# Nanobody substitutions against molybdopterin synthase sulfur carrier subunit

The target, from Planctomycetota: MTFTVKLFAAMRDLAGSDTVEVELPDGTTVGDLRREIAKQIPLARTLLLRSNIAVNHEAAENEQPLQTADEVAVIPPVSGG

The starting nanobody, numbered sequentially along the chain: QVQLQESGGGLVQAGGSLRLSCAASGRTSNIYEMGWFRKAPGKEREFVAAIRIVGGIIYYADSVKGRFAFSRDNAKNTVYLQMNSLKPEDTAVYYCVAVKFYDDDSDDDDFYDYWGQGTQVTVSS

Predicted complex (target, then binder):
């Protein structure tokens, strides 16, 4: 399964791109996707722990399984500015 | 273990330039990324610029694009940050960071972040 994960705000800065391409085996969960993003963008690891993963526009738990057609985004925390 | 030594910070007027250096020593094999973060009083630490060593991909935070230029000297395990058109908002302690990859016997991959002591950059108006 290949996901084009949407990135925003500080995650976009750390990735140097609006998206990150993530390839994962069948049976993969949101938690597995979070770990794979951390491997590709290691400087984002701390921010990823504090970020929500949205699947099809809804916040998802790490245990939630992923399907090939799922739309995935990383939503970093909003800090008062 | 990796030791990082920053230099090149200081006081500069707005519109001026500074060049930061970060030299890595110790166990420098398998460094995956090197980069710069900065911390201003009352703000969270923020990303500035980095290089992903494999592929040589350099990337910047939007706030510094076009003003800062990152470079690396492979022979010296040293990275540089050329900071031009400095603004008072760039005032911060700038930290060098190096990320190493370590795959132990567990099922989890490990990344270790090594940080320098920081160098103060102060931009006066």
């Amino acid at each position: 399964m290949t996901f084009t994960v949407k990135l925003f705000a500080a995650m976009r800065d750390l990735a140097g791109s609006d998206t990150v391409e993530v390839e994962l085996p069948d049976g993969t969960t949101v938690g597995d996707l979070r770990r794979e993003i951390a491997k590709q963008i290691p400087l984002a690891r701390t921010l990823l722990l504090r970020s929500n993963i949205a699947v099809n526009h809804e916040a998802a738990e790490n245990e939630q399984p992923l399907q090939t057609a799922d739309e995935v985004a990383v939503i970093p925390p909003v800090s008062g500015g | 273990q990796v030791q990082l030594q920053e230099s090149g910070g200081g006081l500069v007027q707005a519109g001026g330039s500074l060049r930061l250096s970060c030299a890595a020593s110790g166990r420098t094999s398998n460094i995956y990324e090197m980069g710069w973060f900065r911390k201003a009083p009352g703000k969270e630490r923020e990303f500035v610029a980095a290089i992903r060593i494999v592929g040589g991909i350099i990337y910047y935070a939007d706030s510094v694009k076009g003003r800062f230029a990152f470079s690396r000297d492979n022979a010296k395990n040293t990275v540089y940050l050329q900071m031009n058109s400095l603004k008072p908002e760039d005032t911060a302690v700038y930290y060098c960071v190096a990320v190493k990859f370590y795959d132990d016997d567990s099922d989890d991959d490990d990344f270790y972040d090594y940080w320098g002591q920081g160098t103060q950059v102060t931009v006066s108006s």

All structures and binding effects here are computed, not measured.

## Variant 1: Trp32, Asn33, Leu52

The nanobody gets tryptophan in place of Tyr32 and asparagine in place of Glu33, CDR1 residues resting on target Pro42 and Leu43, respectively. CDR2 gets leucine in place of Arg52, which grazes target Leu14, Ala15 and Gln40. The result is a poorer predicted binder. It cannot be docked reliably, so the cause is unclear.

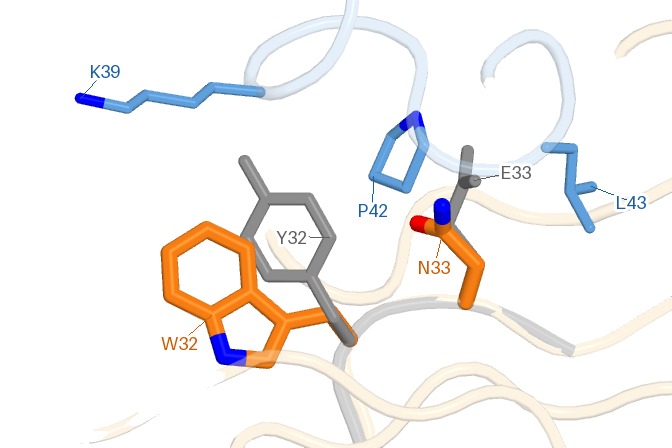
Trp32 and Asn33 overlaid on the earlier pose near target Pro42 and Leu43, with old side chains gray, new ones orange and target residues blue. These views use one predicted model apiece and draw its polar contacts as dashes; the text counts only contacts that most of the models share.

## Variant 2: Ser50, Trp111, Glu113

Serine goes in place of CDR2's Ala50, which brushes target Leu43. CDR3 takes tryptophan in place of Phe111, which lies against target Lys39 and Pro42, and glutamate in place of Asp113, which salt-bridges target Arg45. Together they are predicted to diminish binding. No dependable pose emerges; the larger CDR3 side chains may fit badly.

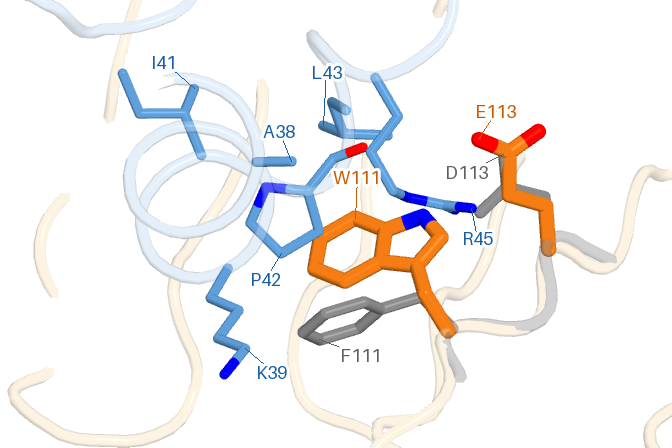
Trp111 and Glu113 overlaid on the earlier pose near target Lys39, Pro42 and Arg45.

## Variant 3: Met111

The sole substitution is methionine in place of Phe111, which also makes a backbone hydrogen bond with target Arg45. It is computed to be unfavorable. Placement is uncertain, but a flexible chain may cover target Lys39 and Pro42 less well than a ring.

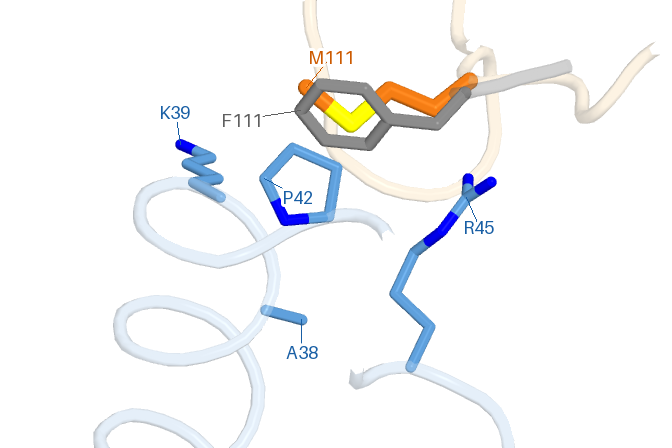
Methionine in place of Phe111 near target Lys39, Pro42 and Arg45.

## Variant 4: Phe59, Glu109, Asn113

CDR2 receives phenylalanine in place of Tyr59, which covers target Leu14 through Gly16. CDR3 receives glutamate in place of Asp109 and asparagine in place of Asp113, the salt-bridge partners of target Lys39 and Arg45. This variant is expected to be a weaker binder. Its pose is unresolved, and the lost charge at 113 is only one suspect.

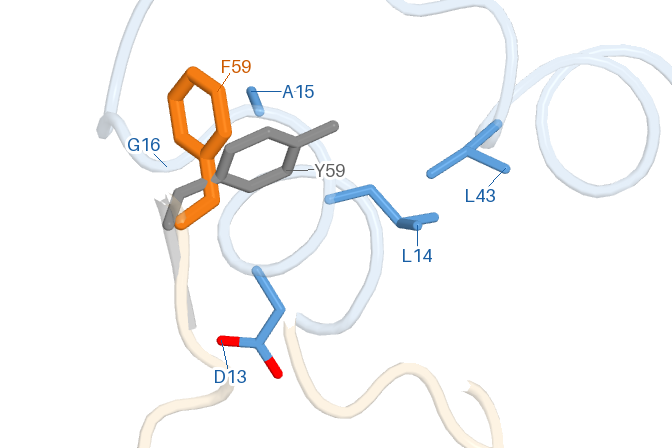
Phe59 overlaid on the earlier pose near target Leu14, Ala15 and Gly16.

## Variant 5: Phe32, Pro52

Here phenylalanine stands in place of Tyr32, on target Pro42, and proline in place of Arg52, near target Leu14. The pair is predicted to diminish binding, so the starting design remains the incumbent. There is no trustworthy complex to inspect, though proline could distort CDR2.

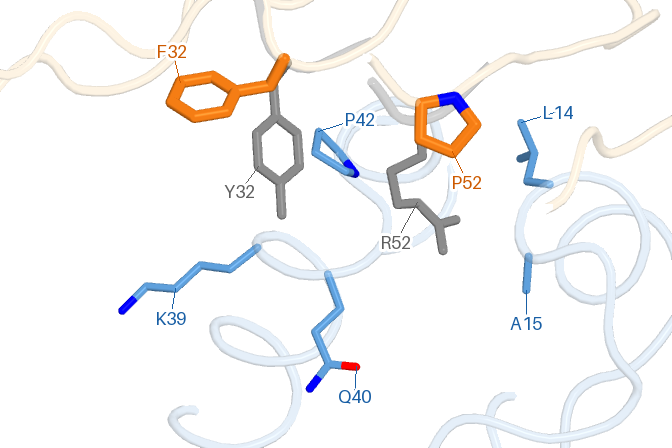
Pro52 and Phe32 overlaid on the earlier pose near target Leu14, Gln40 and Pro42.

## Variant 6: Val32, Arg55, Asn109

Valine in place of Tyr32 and asparagine in place of Asp109 alter the partners of target Pro42 and Lys39. CDR2 gets arginine in place of Gly55, which has no stable contact. This is a better predicted binder and becomes the incumbent. None of the new residues engages the target steadily, but binder Arg52 gains a hydrogen bond to the target's Leu14 backbone, suggesting an indirect benefit.

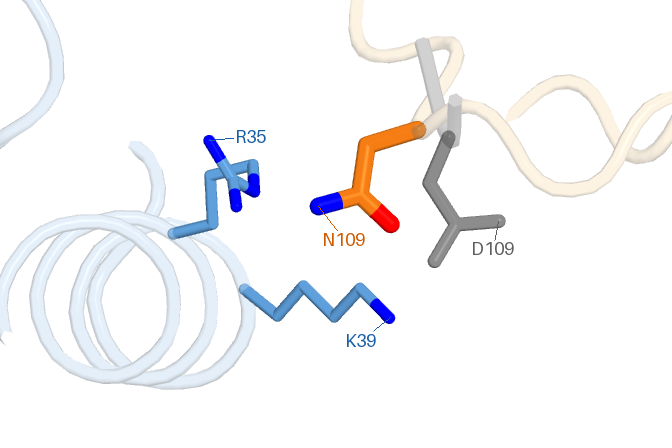
Asparagine in place of Asp109 near target Arg35 and Lys39.

## Variant 7: Asn52, Lys57, Met111

Asparagine goes in place of Arg52, now hydrogen-bonded to the target backbone at Leu14 and Ala15. With it come lysine in place of CDR2's Ile57, which lacks steady contacts, and methionine in place of Phe111, which touches target Lys39, Pro42 and Arg45. The set is computed to be strongly unfavorable. Without a credible pose, blame cannot be assigned.

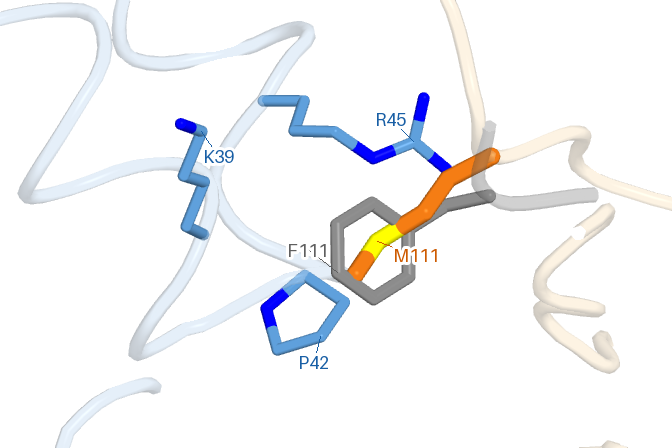
Methionine in place of Phe111 beside target Lys39, Pro42 and Arg45.

## Variant 8: Leu102, Met111

CDR3 takes leucine in place of Tyr102, which has no lasting contact, and methionine in place of Phe111, on target Lys39, Pro42 and Arg45. A weaker binder is expected. Met111 keeps Pro42 and Arg45 but releases Lys39. Binder Phe47 and Val99 gain packing, while framework Glu44 loses a salt bridge to target Arg50 and Ala61 leaves target Asp13. The losses plausibly outweigh the gains.

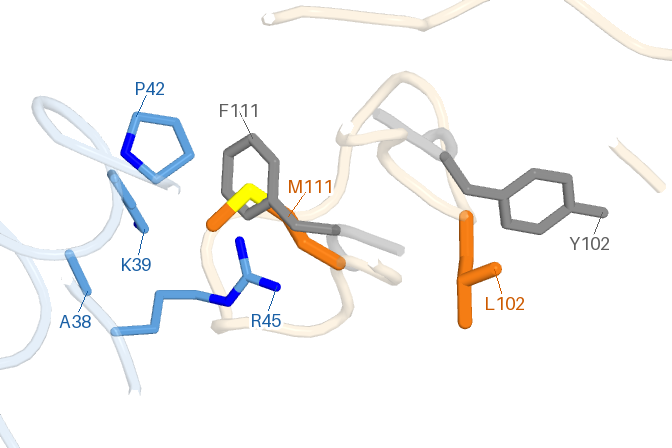
Met111 and Leu102, with target Lys39, Pro42 and Arg45.

## Variant 9: Leu109

Leucine in place of Asn109 changes a CDR3 position with no persistent target contact. It yields a poorer predicted binder, with no settled pose. Contacts do not explain this; an exposed hydrophobic group may suit the loop poorly.

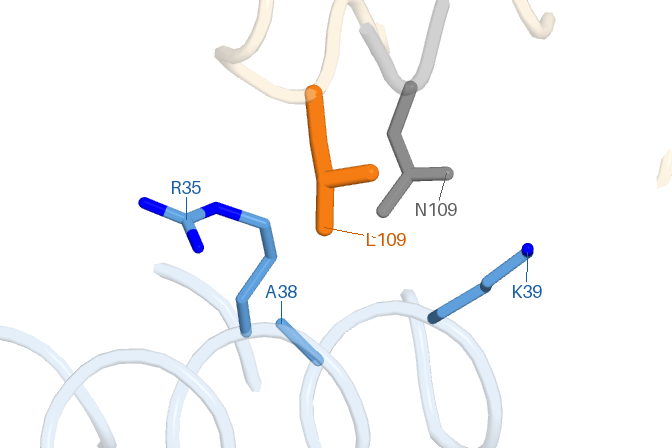
Leucine in place of Asn109 near target Arg35, Ala38 and Lys39.

## Variant 10: Arg50, Leu111

The binder gets arginine in place of Ala50, just reaching target Leu43, and leucine in place of Phe111, against target Lys39, Pro42 and Arg45. This is predicted to diminish binding sharply. Docking is inconclusive, but a bulky, charged residue near hydrophobic Leu43 could be costly.

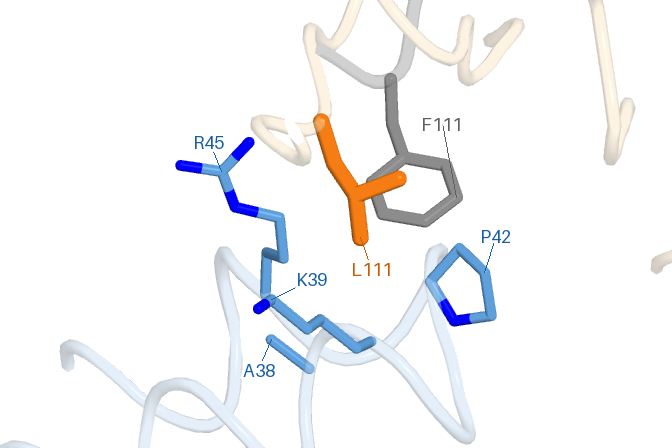
Leucine in place of Phe111 near target Lys39, Pro42 and Arg45.

## Variant 11: Asn52, Thr59, Met111

Asparagine in place of Arg52 and threonine in place of Tyr59 replace residues hydrogen-bonded to the target's Leu14 backbone. Methionine again goes in place of Phe111, on target Lys39, Pro42 and Arg45. The combination is expected to be a stronger binder and succeeds variant 6 as the incumbent.

Asn52 hydrogen-bonds to the target's Gln40 backbone, Thr59 rests on Ala15 and Gly16, and Met111 on Pro42 and Arg45. Binder Val32 and Glu33 gain packing against target Pro42, and Glu33 bonds to the Leu43 backbone, although framework contacts from Phe37 to target Leu14 and Glu44 to target Arg50 disappear. Smaller CDR2 side chains may let CDR1 settle closer. Since variant 7 shares Asn52 and Met111, their value appears to depend on positions 57 and 59.

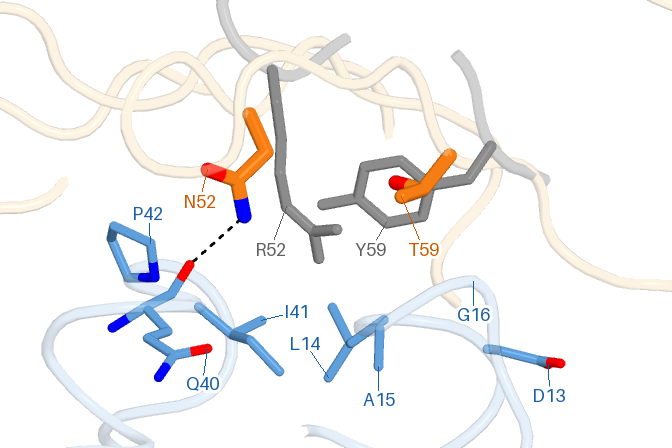
Thr59 and Asn52 near target Leu14, Ala15, Gly16 and Gln40.

## Variant 12: Lys57

Lysine goes in place of Ile57, which now lightly touches target Ala15. The result is a far poorer predicted binder and cannot be placed with confidence. Adding charge or losing the branched side chain may unsettle CDR2 in this background, and perhaps in variant 7.

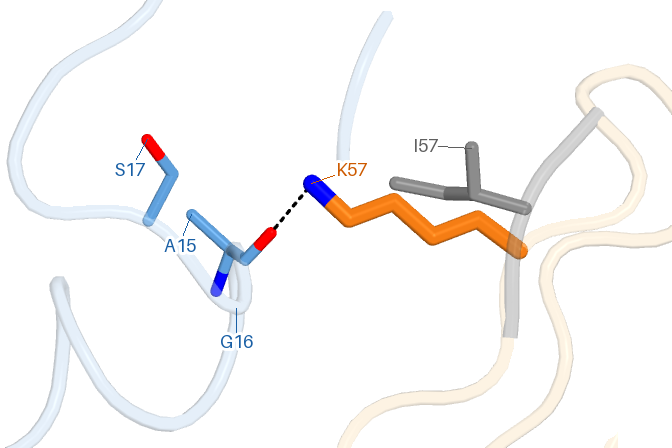
Lysine in place of Ile57 near target Ala15, Gly16 and Ser17.

## Variant 13: Phe33, Phe111, Ala113

This variant puts phenylalanine in place of Glu33, bonded to the target's Leu43 backbone, phenylalanine in place of Met111, on target Pro42 and Arg45, and alanine in place of Asp113, paired with Arg45. It is computed to be highly unfavorable. No reliable complex results, possibly because the new side chains can supply neither the hydrogen bond nor the salt bridge.

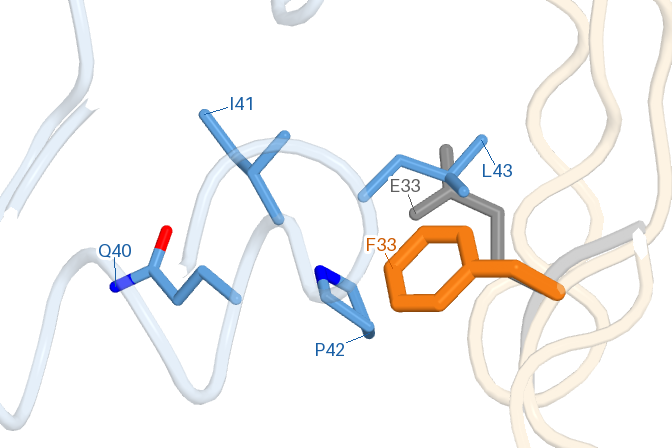
Phe33 overlaid on the earlier pose near target Pro42 and Leu43.

## Variant 14: Ile54

CDR2 takes isoleucine in place of Val54, which skims target Lys39, Gln40 and Pro42. The substitution is predicted to boost binding and is kept. Ile54 sits against Pro42, so its extra carbon probably turns a marginal touch into useful hydrophobic packing.

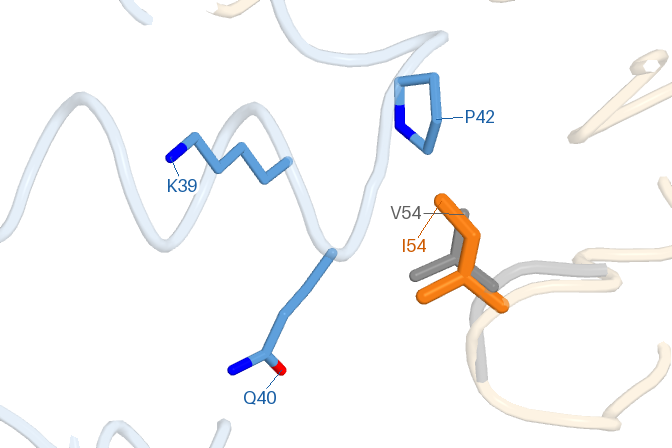
Isoleucine in place of Val54 near target Lys39, Gln40 and Pro42.

## Variant 15: Tyr53, His112

Next come tyrosine in place of Ile53 in CDR2 and histidine in place of Tyr112 in CDR3, neither a steady contact. The pair is computed to be favorable and joins the incumbent. Neither new residue holds onto the target, and binder Ala61 loses contact with target Asp13, so the contacts leave the gain unexplained.

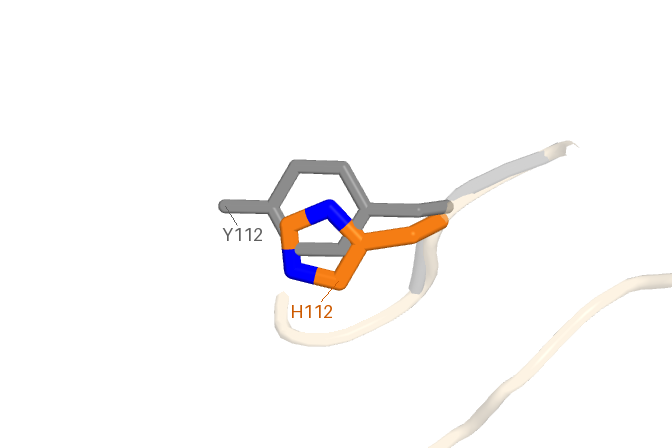
Histidine in place of Tyr112, with no target residue close enough to draw.

## Variant 16: Ser33, Val34, Lys57

CDR1 gets serine in place of Glu33, on target Pro42 and Leu43, and valine in place of Met34, which lacks stable contacts. Lysine goes in place of Ile57, near target Ala15. Predicted binding is essentially unchanged, and the incumbent stays.

Ser33 retains the packing without the hydrogen bond, and Val34 grazes Leu43. Lys57 bonds to the target backbone at Ala15 and Gly16, while binder Arg55 loses packing it had acquired on target Ala15 and Ile41. Gains and losses may cancel, and lysine's cost at 57 seems to depend on its surroundings.

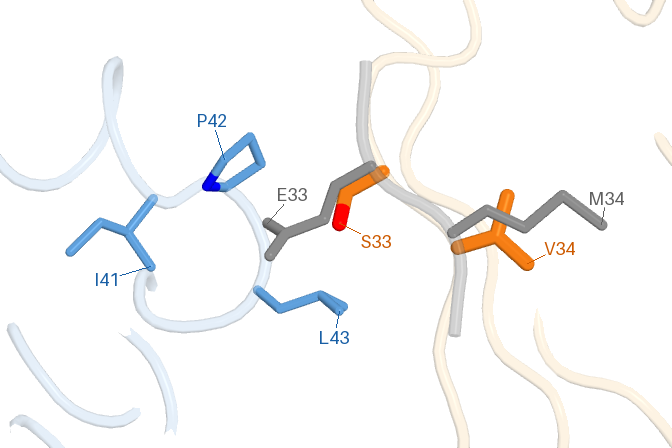
Ser33 and Val34 near target Ile41, Pro42 and Leu43.

## Variant 17: Arg57, Tyr59, Gly103

The substitutions are arginine in place of Ile57, by target Ala15, tyrosine in place of Thr59, on target Leu14 and Gly16, and glycine in place of CDR3's Asp103, which has no steady partner. A much weaker binder is expected. Arg57 and Tyr59 hydrogen-bond to the target backbone at Gly16 and Leu14, respectively, yet binder Arg55 loses its packing on Ala15. Crowding in CDR2 or a looser CDR3 might outweigh the added bonds.

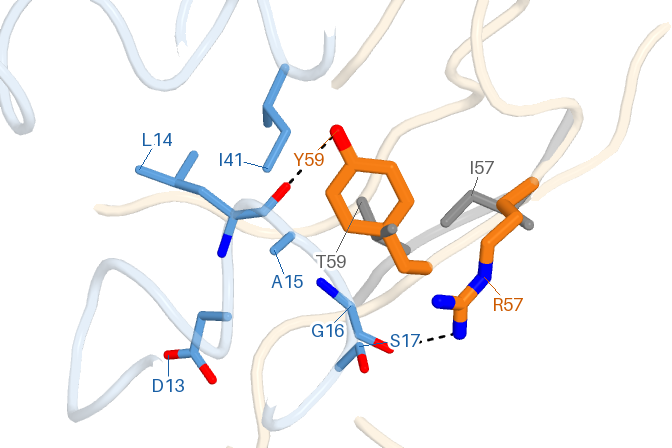
Tyr59 and Arg57 near target Leu14, Ala15 and Gly16.

## What this target wants

Variant 15 is the best overall, a far better predicted binder than the start. It accumulates the substitutions of variants 6, 11, 14 and 15.

Its sequence: QVQLQESGGGLVQAGGSLRLSCAASGRTSNIVEMGWFRKAPGKEREFVAAINYIRGIITYADSVKGRFAFSRDNAKNTVYLQMNSLKPEDTAVYYCVAVKFYDDDSDDNDMHDYWGQGTQVTVSS

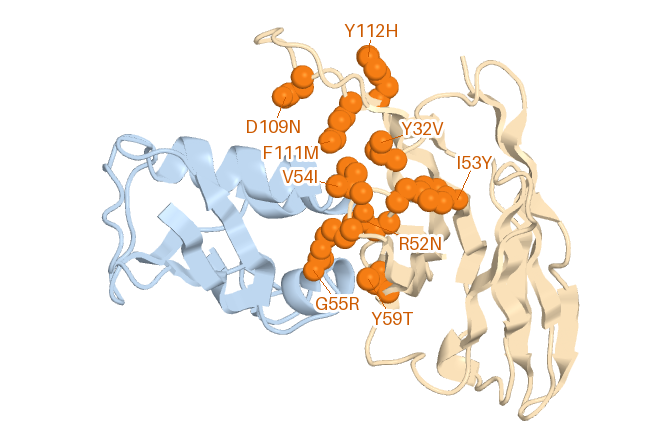
The final complex, with the target pale blue, the binder pale orange and side chains changed from the start as orange spheres.

The predictions favor hydrophobic packing around target Pro42 and Leu43, supplied by binder Val32, Phe37, Ile54, Val97, Val99 and Met111. Of these, only Ile54 has a benefit shown in isolation; Met111 is unfavorable alone in the starting design. Binder Phe47 adds an aromatic contact with target Asp13 and Leu14.

Around that patch, the models favor polar side chains that reach the target's backbone: Glu33 to Leu43, Asn52 to Gln40 and Arg55 to Ala15. They also retain acidic Asp62 and Asp113 opposite target Arg12 and Arg45, and compact Thr59 over Leu14 and Gly16.

They argue against leucine at binder position 109 and lysine alone at 57. More tentatively, since these come only in combinations, they disfavor bulky residues at 33 or 50 and removing the charge at 113.